Side-chain swaps in a minibinder against a Pectobacterium Imm53 family immunity protein

Target sequence: MNNEILLYLQSWYLSKCNGEWEHHHGIDISTIDNPGWKVVLTGENGRRSIEMNNDLDESDWVVIKANDGEFKAYGDPEKLNFIFEKLKEWLD

Starting binder sequence: GRIVKIDAKDFRSAQELIAFMYQQARQIVREAAARGEPARIAFQVEFEGTEYPGMTPREAKALIRAGVAEMKRRLGQEIRVRFFL

The predicted pose of the binder on its target:
């Protein structure tokens, strides 16, 4: 696991918490029975869009739909780190 | 490969969605055959917030997966489904 990405997301979250924002927004990471991962971040604004739809085969796929305020991604079981790298890119 | 995006909310039942998927799969296979190519189909189903009457989301997904497996057998092509929920 890449500690740099985890620490980056932790620092980001701390920077957003203000007593109100964290009651409505944050990061959700879950597994779904495709099988694979779902990663959603809400509560941003003014970010550059990311659109990615690489569905190559049964075990190698990733879909990212990120707009100015929401990052949403789905991927196969081996894509969690890749998704986190794209999330960091979107937050940079 | 061919990606087919589907919004499950456009359908009233899992059966109706499966029928649509099969129609799409048959068309894609015909087009690929006309080009002398195998078809490779990925159905991407937006399913978040979708509830069909009398059926849990888990039951609906199981039925749709079974339908896709049947399509794969009948058409002899690579066909797969992903649920976004």
């Amino acid at each position: 696991m890449n500690n740099e990405i985890l620490l980056y997301l932790q620092s980001w979250y701390l920077s957003k918490c203000n007593g109100e924002w964290e009651h409505h927004h944050g990061i959700d990471i879950s597994t779904i029975d495709n099988p694979g991962w779902k990663v959603v971040l809400t509560g941003e604004n003014g970010r550059r869009s990311i659109e990615m739809n690489n569905d190559l085969d049964e075990s190698d796929w990733v879909v990212i739909k990120a707009n100015d305020g929401e990052f949403k991604a789905y991927g196969d079981p081996e894509k969690l780190n890749f998704i986190f790298e794209k999330l960091k890119e979107w937050l940079d | 490969g061919r990606i087919v995006k589907i919004d499950a909310k456009d359908f009233r039942s899992a059966q109706e969605l499966i029928a649509f998927m099969y129609q799409q799969a048959r068309q894609i296979v015909r087009e690929a055959a006309a080009r002398g190519e195998p078809a490779r189909i990925a159905f991407q189903v937006e399913f978040e917030g979708t509830e069909y009457p009398g059926m849990t989301p888990r039951e609906a997904k199981a039925l749709i997966r079974a339908g896709v497996a049947e399509m794969k057998r009948r058409l002899g092509q690579e066909i797969r489904v992903r649920f976004f929920l």

The site on the Imm53 protein comprises strand residues Ile32, Lys38, Asn53, Asp55, Leu56, Asp57, Trp61, Val63, Lys72 and Tyr74, and loop residues Asp33, Asn34 and Glu58. All structures are computed, and every statement about binding is a prediction from the modeled interface, not a measurement. Swaps are always in the 85-residue binder, and each mutant is compared with the working design, the best one so far.

The first mutant combines Ile3 to Val, in strand 1, with Arg40 to Ala, in strand 2. Ile3 rests against target Asp55, and Arg40 hydrogen-bonds to the backbone of target Leu56. Carrying both swaps, the binder is probably weaker than the starting design. Val3 only grazes the target and Ala40 has no stable contact, so either shortening could be responsible.

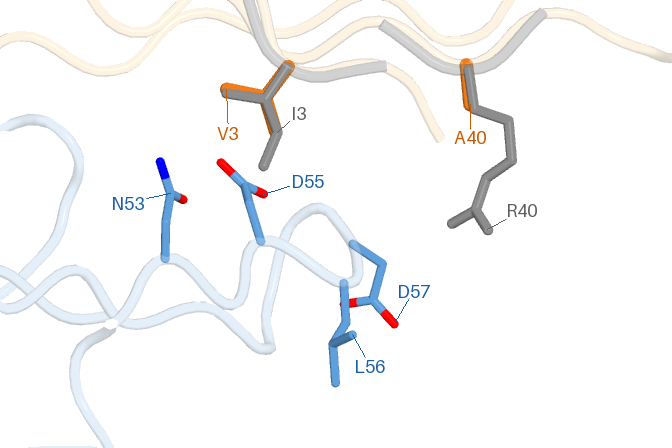
Ile3 to Val and Arg40 to Ala near target Asn53, Asp55 and Leu56, with old side chains gray, new ones orange and target residues blue. Only one of the repeated predictions is pictured each time, with dashes for its possible hydrogen bonds; the text counts only contacts that most of the models share.

Leu85 to Tyr alters the binder's last residue, which lies against target Ile32 and bonds through its backbone to target Lys38. The change is predicted to help binding and is kept. Tyr85 preserves both contacts and adds a hydrogen bond to the backbone of target Asp33, which may outweigh the loss of binder Lys61's salt bridge to that aspartate.

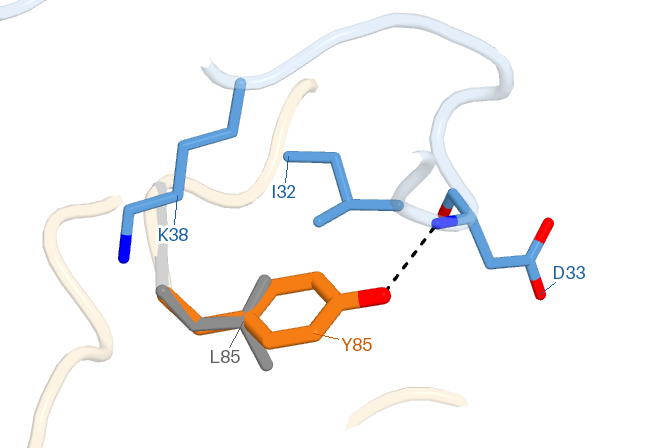
Leu85 to Tyr, with target Ile32, Asp33 and Lys38.

Arg82 to His and Phe83 to Ala come together in strand 3. Arg82 pairs with target Asp55, bonds to the backbone of Asp57 and Glu58, and leans on Trp61; the Phe83 backbone bonds to target Asn34. According to the structural model, the swaps greatly decrease binding. His82 still reaches Asp55 and Trp61, but the salt bridge and these backbone bonds disappear, and Tyr85 loses its contacts with target Ile32 and Asp33. Neither swap can be singled out.

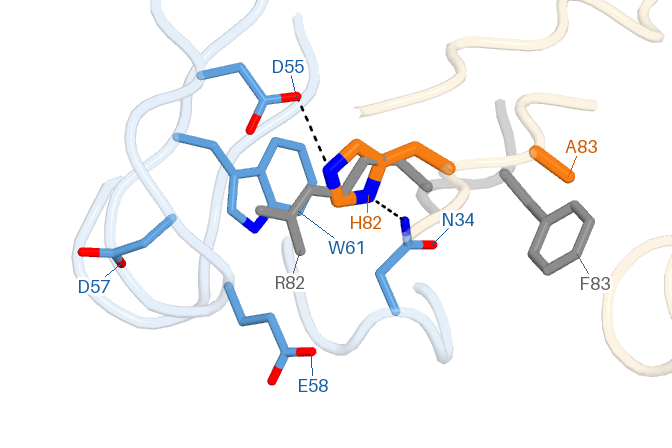
Arg82 to His and Phe83 to Ala, with target Asn34, Asp55, Glu58 and Trp61.

Arg65 to Ala shortens a helix 2 residue that lies against target Asp33 and hydrogen-bonds to its backbone. The binder bearing this swap is expected to engage the target far less tightly than the working design. Ala65 makes no lasting contact, suggesting that this acidic loop needs a long, positively charged partner.

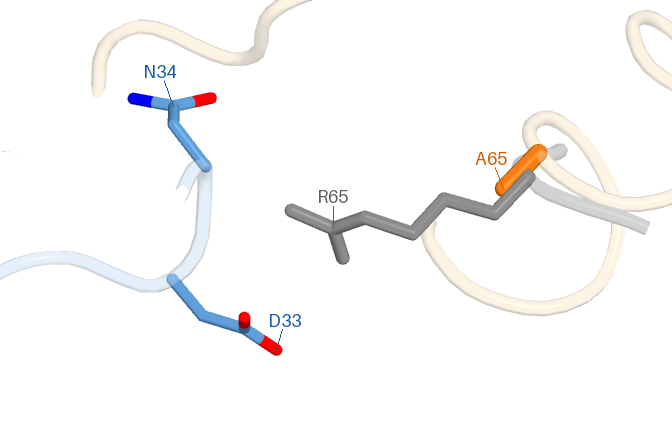
Arg65 to Ala, with target Asp33 and Asn34.

Ala42 to Arg enlarges a strand 2 residue that sits against target Asp55. Carrying it, the binder is probably much weaker. Arg42 gains a salt bridge to Asp55 and bonds to the backbone of Asp55 and Leu56, while binder Arg80 loses its bond to the Asp55 backbone. The gains do not explain the result, though crowding among arginines is a possible cause.

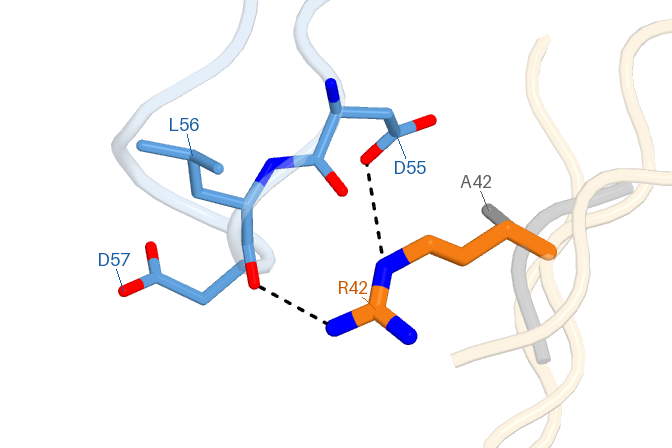
Ala42 to Arg, with target Asp55, Leu56 and Asp57.

The next mutant pairs Glu48 to Pro with Phe84 to Leu. Glu48, in a loop, forms salt bridges with target Lys38 and Lys72, and Phe84, in strand 3, covers target Val63 and Tyr74. The change is predicted to hurt binding badly. Pro48 has no steady partner and Leu84 retains only Tyr74, so lost charge pairing and reduced hydrophobic contact may both contribute.

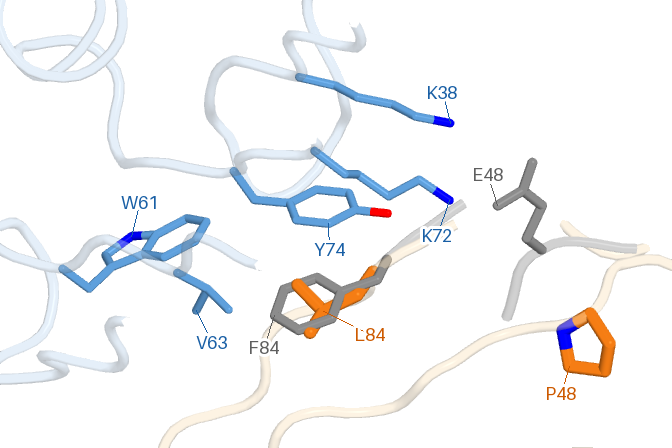
Glu48 to Pro and Phe84 to Leu, with target Lys38, Val63, Lys72 and Tyr74.

Lys5 to Thr, in strand 1, accompanies Arg80 to Tyr, in strand 3. Lys5 only brushes target Glu51 and Asn53, whereas Arg80 forms a salt bridge and hydrogen bond with target Asp55 and lies along Asp57 and Glu58. According to the model, the swaps increase binding, and both are carried forward. Thr5 has no regular contact, and Tyr80 rests on Asp57 and Glu58. A rigid ring may suit this surface, but its effect is not isolated.

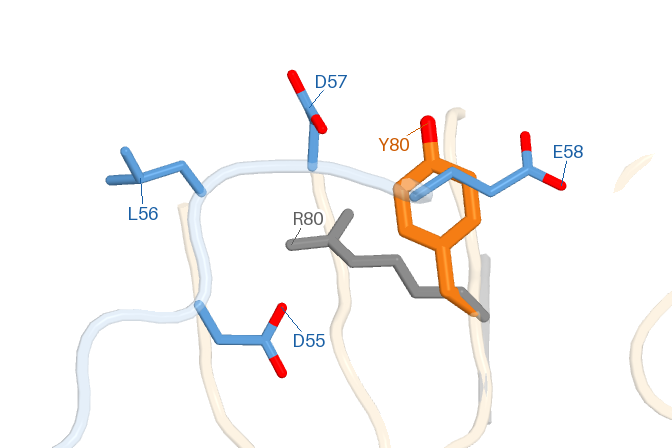
Arg80 to Tyr, with target Asp55, Asp57 and Glu58.

Arg82 to His is now combined with Tyr85 to Asp. Arg82 contacts target Asp55, Asp57, Glu58 and Trp61, while Tyr85 at this stage holds only its backbone bond to target Lys38. The binder bearing both is predicted to engage the target more tightly and becomes the working design. His82 nestles among target Asn34, Glu58 and Trp61, hydrogen-bonding to Trp61 and the Glu58 backbone, and binder Arg40 takes over the salt bridge to Asp55. Asp85 keeps the backbone bond but sits near the like charge of target Asp33. The rearrangement around His82 is a plausible benefit, although the credit cannot be divided.

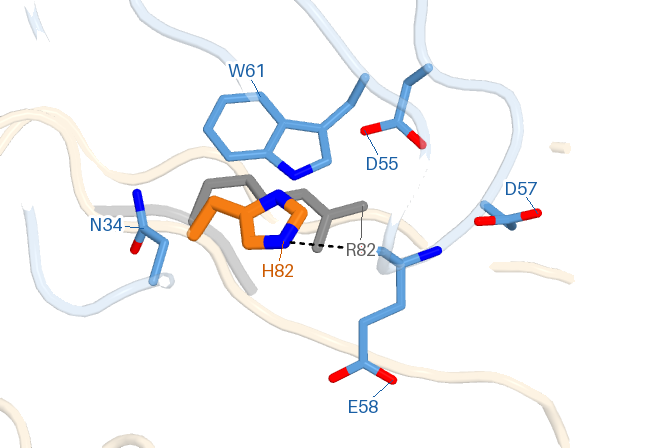
Arg82 to His, with target Asn34, Asp55, Glu58 and Trp61.

Glu78 to Asp and Phe83 to Arg both fall in strand 3. Glu78 skims target Asp57 and Glu58, and Phe83 makes its backbone bond to target Asn34. Carrying these swaps, the binder is probably far weaker. The model finds no reliable placement on the target, so contacts offer no explanation.

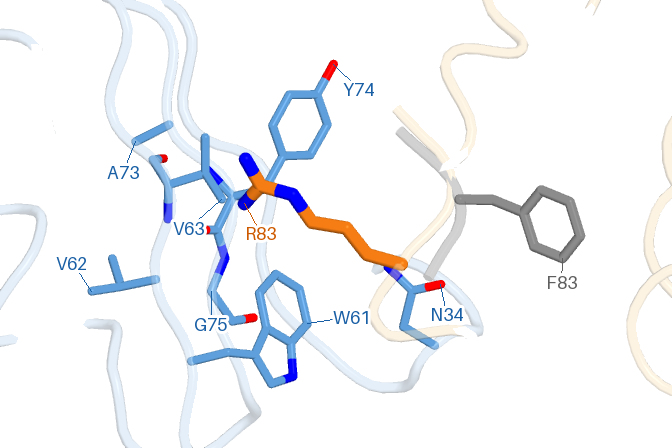
Phe83 to Arg, overlaid on the working design's pose, with target Asn34, Trp61 and Tyr74.

Tyr80 to Phe removes the hydroxyl from a residue that now hydrogen-bonds to target Asp55 and lies against Asp55, Asp57 and Glu58. The change is predicted to hurt binding. Phe80 touches target Leu56, Asp57 and Glu58 but makes no hydrogen bond, and binder Arg40 also lets go of Asp55. The hydroxyl likely helps organize the polar contacts around this aspartate.

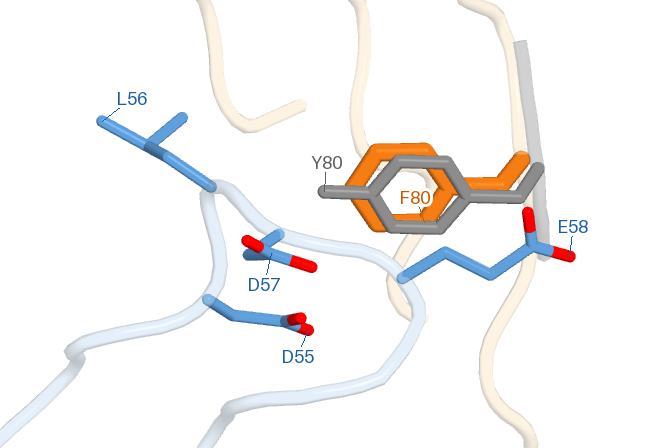
Tyr80 to Phe, with target Asp55, Leu56, Asp57 and Glu58.

Phe83 to Arg is next paired with Phe84 to Met. Beside the Phe83 backbone bond to target Asn34, Phe84 now covers target Trp61, Val63 and Tyr74. According to the model, the swaps sharply decrease binding. No dependable pose emerges. Arg83 is common to both mutants with this problem so far, which casts suspicion on it without isolating it.

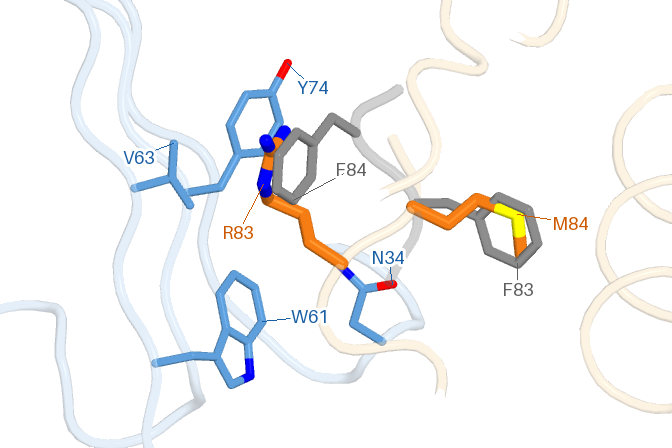
Phe83 to Arg and Phe84 to Met, overlaid on the working design's pose, with target Asn34, Trp61, Val63 and Tyr74.

Glu48 to Tyr replaces the loop carboxylate that pairs with target Lys38 and Lys72. The binder bearing it is expected to engage the target less tightly. Tyr48 finds no stable contact, and because this swap stands alone, it points to the value of a negative charge facing the lysines.

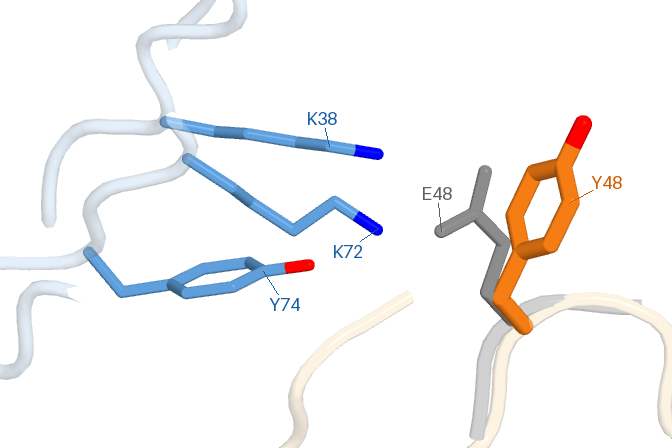
Glu48 to Tyr, with target Lys38, Lys72 and Tyr74.

Arg65 to Tyr changes the helix residue that now has both a salt bridge and a backbone hydrogen bond with target Asp33. Carrying this swap, the binder is probably much weaker. Tyr65 keeps the hydrogen bond but cannot form the salt bridge. Together with the alanine mutant, this suggests that bulk and hydrogen bonding do not substitute for the charge.

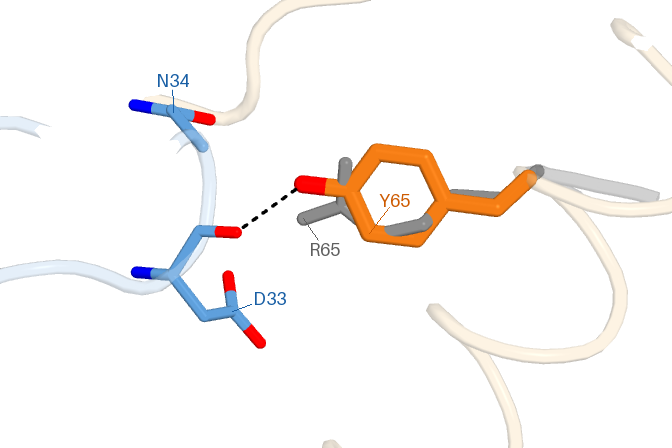
Arg65 to Tyr, with target Asp33 and Asn34.

Tyr80 to Arg and His82 to Arg restore the starting residues in strand 3. Tyr80 contacts target Asp55, Asp57 and Glu58, and His82 contacts target Asn34, Glu58 and Trp61. The change is predicted to hurt binding greatly. Both arginines form salt bridges with Asp55 while binder Arg40 loses its own, neither holds Glu58, and binder Asp85 loses its bond to target Lys38. Rings spread across the patch seem to serve better than charges converging on one aspartate.

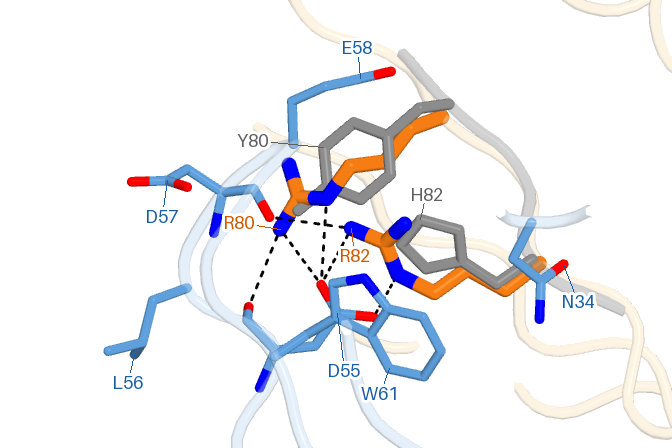
Tyr80 to Arg and His82 to Arg, with target Asp55, Asp57, Glu58 and Trp61.

Glu48 to Gln comes with His82 to Met. Glu48 pairs with target Lys38 and Lys72, and His82 hydrogen-bonds to target Trp61 and the Glu58 backbone. According to the model, the swaps strongly decrease binding. Neutral Gln48 scarcely reaches the lysines, and Met82 lies against target Asn34 and Trp61 without hydrogen bonds. Either polar loss could matter.

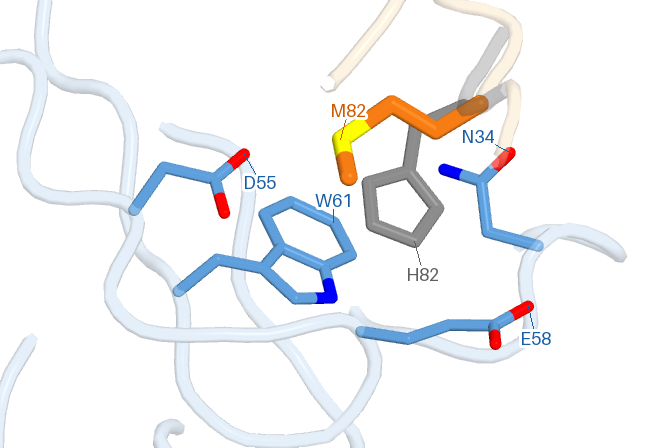
His82 to Met, with target Asn34, Glu58 and Trp61.

Arg40 to Tyr and Tyr80 to His both alter partners of target Asp55: Arg40 supplies a salt bridge and a bond to its backbone, and Tyr80 a hydrogen bond and packing. The binder bearing both is predicted to engage the target less tightly. His80 retains a hydrogen bond to Asp55 and still rests on target Asp57 and Glu58, whereas Tyr40 has no steady contact. The missing arginine is the more visible loss, though it is not tested alone.

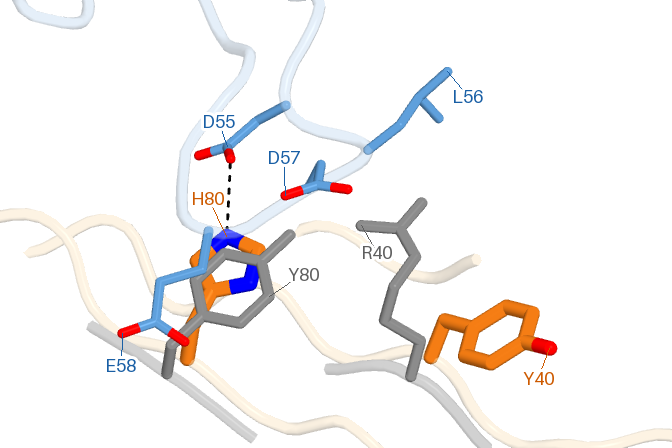
Arg40 to Tyr and Tyr80 to His, with target Asp55, Asp57 and Glu58.

Arg40 to Gln and Phe83 to Met change the residues bonded to target Asp55 and Asn34, respectively. Carrying them, the binder is probably far weaker. Gln40 bonds to the backbone of target Leu56 instead, with no salt bridge, and Met83 keeps the backbone bond to Asn34. The lost charge may contribute, as may some role of the Phe83 ring that the target contacts do not reveal.

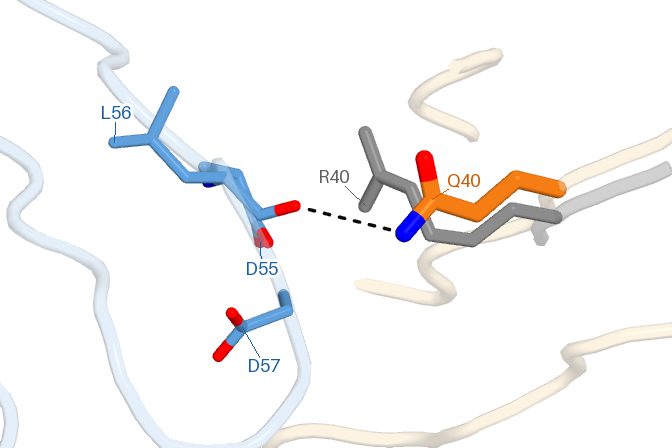
Arg40 to Gln, with target Asp55, Leu56 and Asp57.

Gln44 to Phe, in strand 2, is combined with Glu48 to Gln. Gln44 hydrogen-bonds to target Asn53, and Glu48 pairs with target Lys38 and Lys72. The change is predicted to hurt binding severely. The mutant's placement is too uncertain to assign contacts, although chemically Phe cannot make the glutamine's hydrogen bond and Gln cannot form salt bridges.

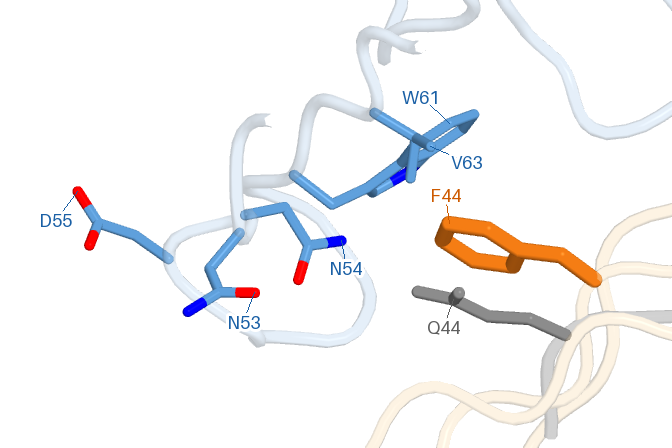
Gln44 to Phe, with target Asn53, Asp55 and Trp61.

The best design overall carries Lys5 to Thr, Arg80 to Tyr, Arg82 to His and Leu85 to Asp, the last by way of Tyr. It is predicted to bind far better than the starting design, with a confidently modeled interface.

Final binder sequence: GRIVTIDAKDFRSAQELIAFMYQQARQIVREAAARGEPARIAFQVEFEGTEYPGMTPREAKALIRAGVAEMKRRLGQEIYVHFFD

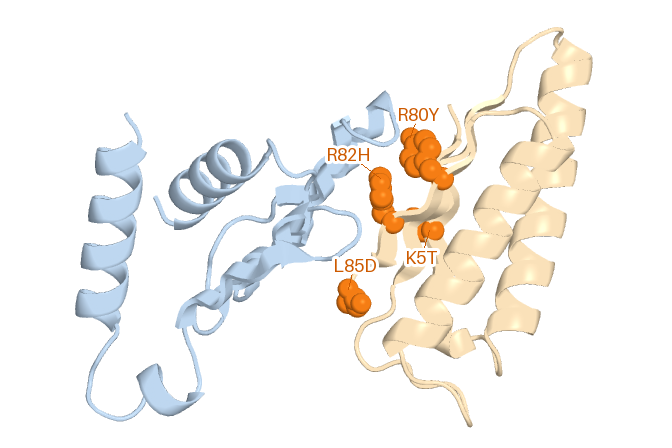
The final complex, with the target pale blue, the binder pale orange and side chains that differ from the start as orange spheres.

The predictions favor a binder that meets this target's charges at separate points: Arg65 at target Asp33, Glu48 at target Lys38 and Lys72, and Arg40 at target Asp55. Single swaps support the first two, while the evidence for Arg40 comes from paired swaps. Along strand 3, they favor rings that can hydrogen-bond, with Tyr80 over target Asp55, Asp57 and Glu58, and His82 among target Asn34, Glu58 and Trp61. Phe84 supplies hydrophobic cover for target Trp61, Val63 and Tyr74, and Gln44 a polar partner for target Asn53, though neither is tested alone. Positions 83 and 85 bond through their backbones to target Asn34 and Lys38; position 85 accepts varied side chains, but every mutant lacking Phe83 is predicted to be far weaker, always alongside another swap. The predictions argue against neutralizing positions 48 or 65, removing the Tyr80 hydroxyl, and clustering more arginines around target Asp55, even when they add salt bridges.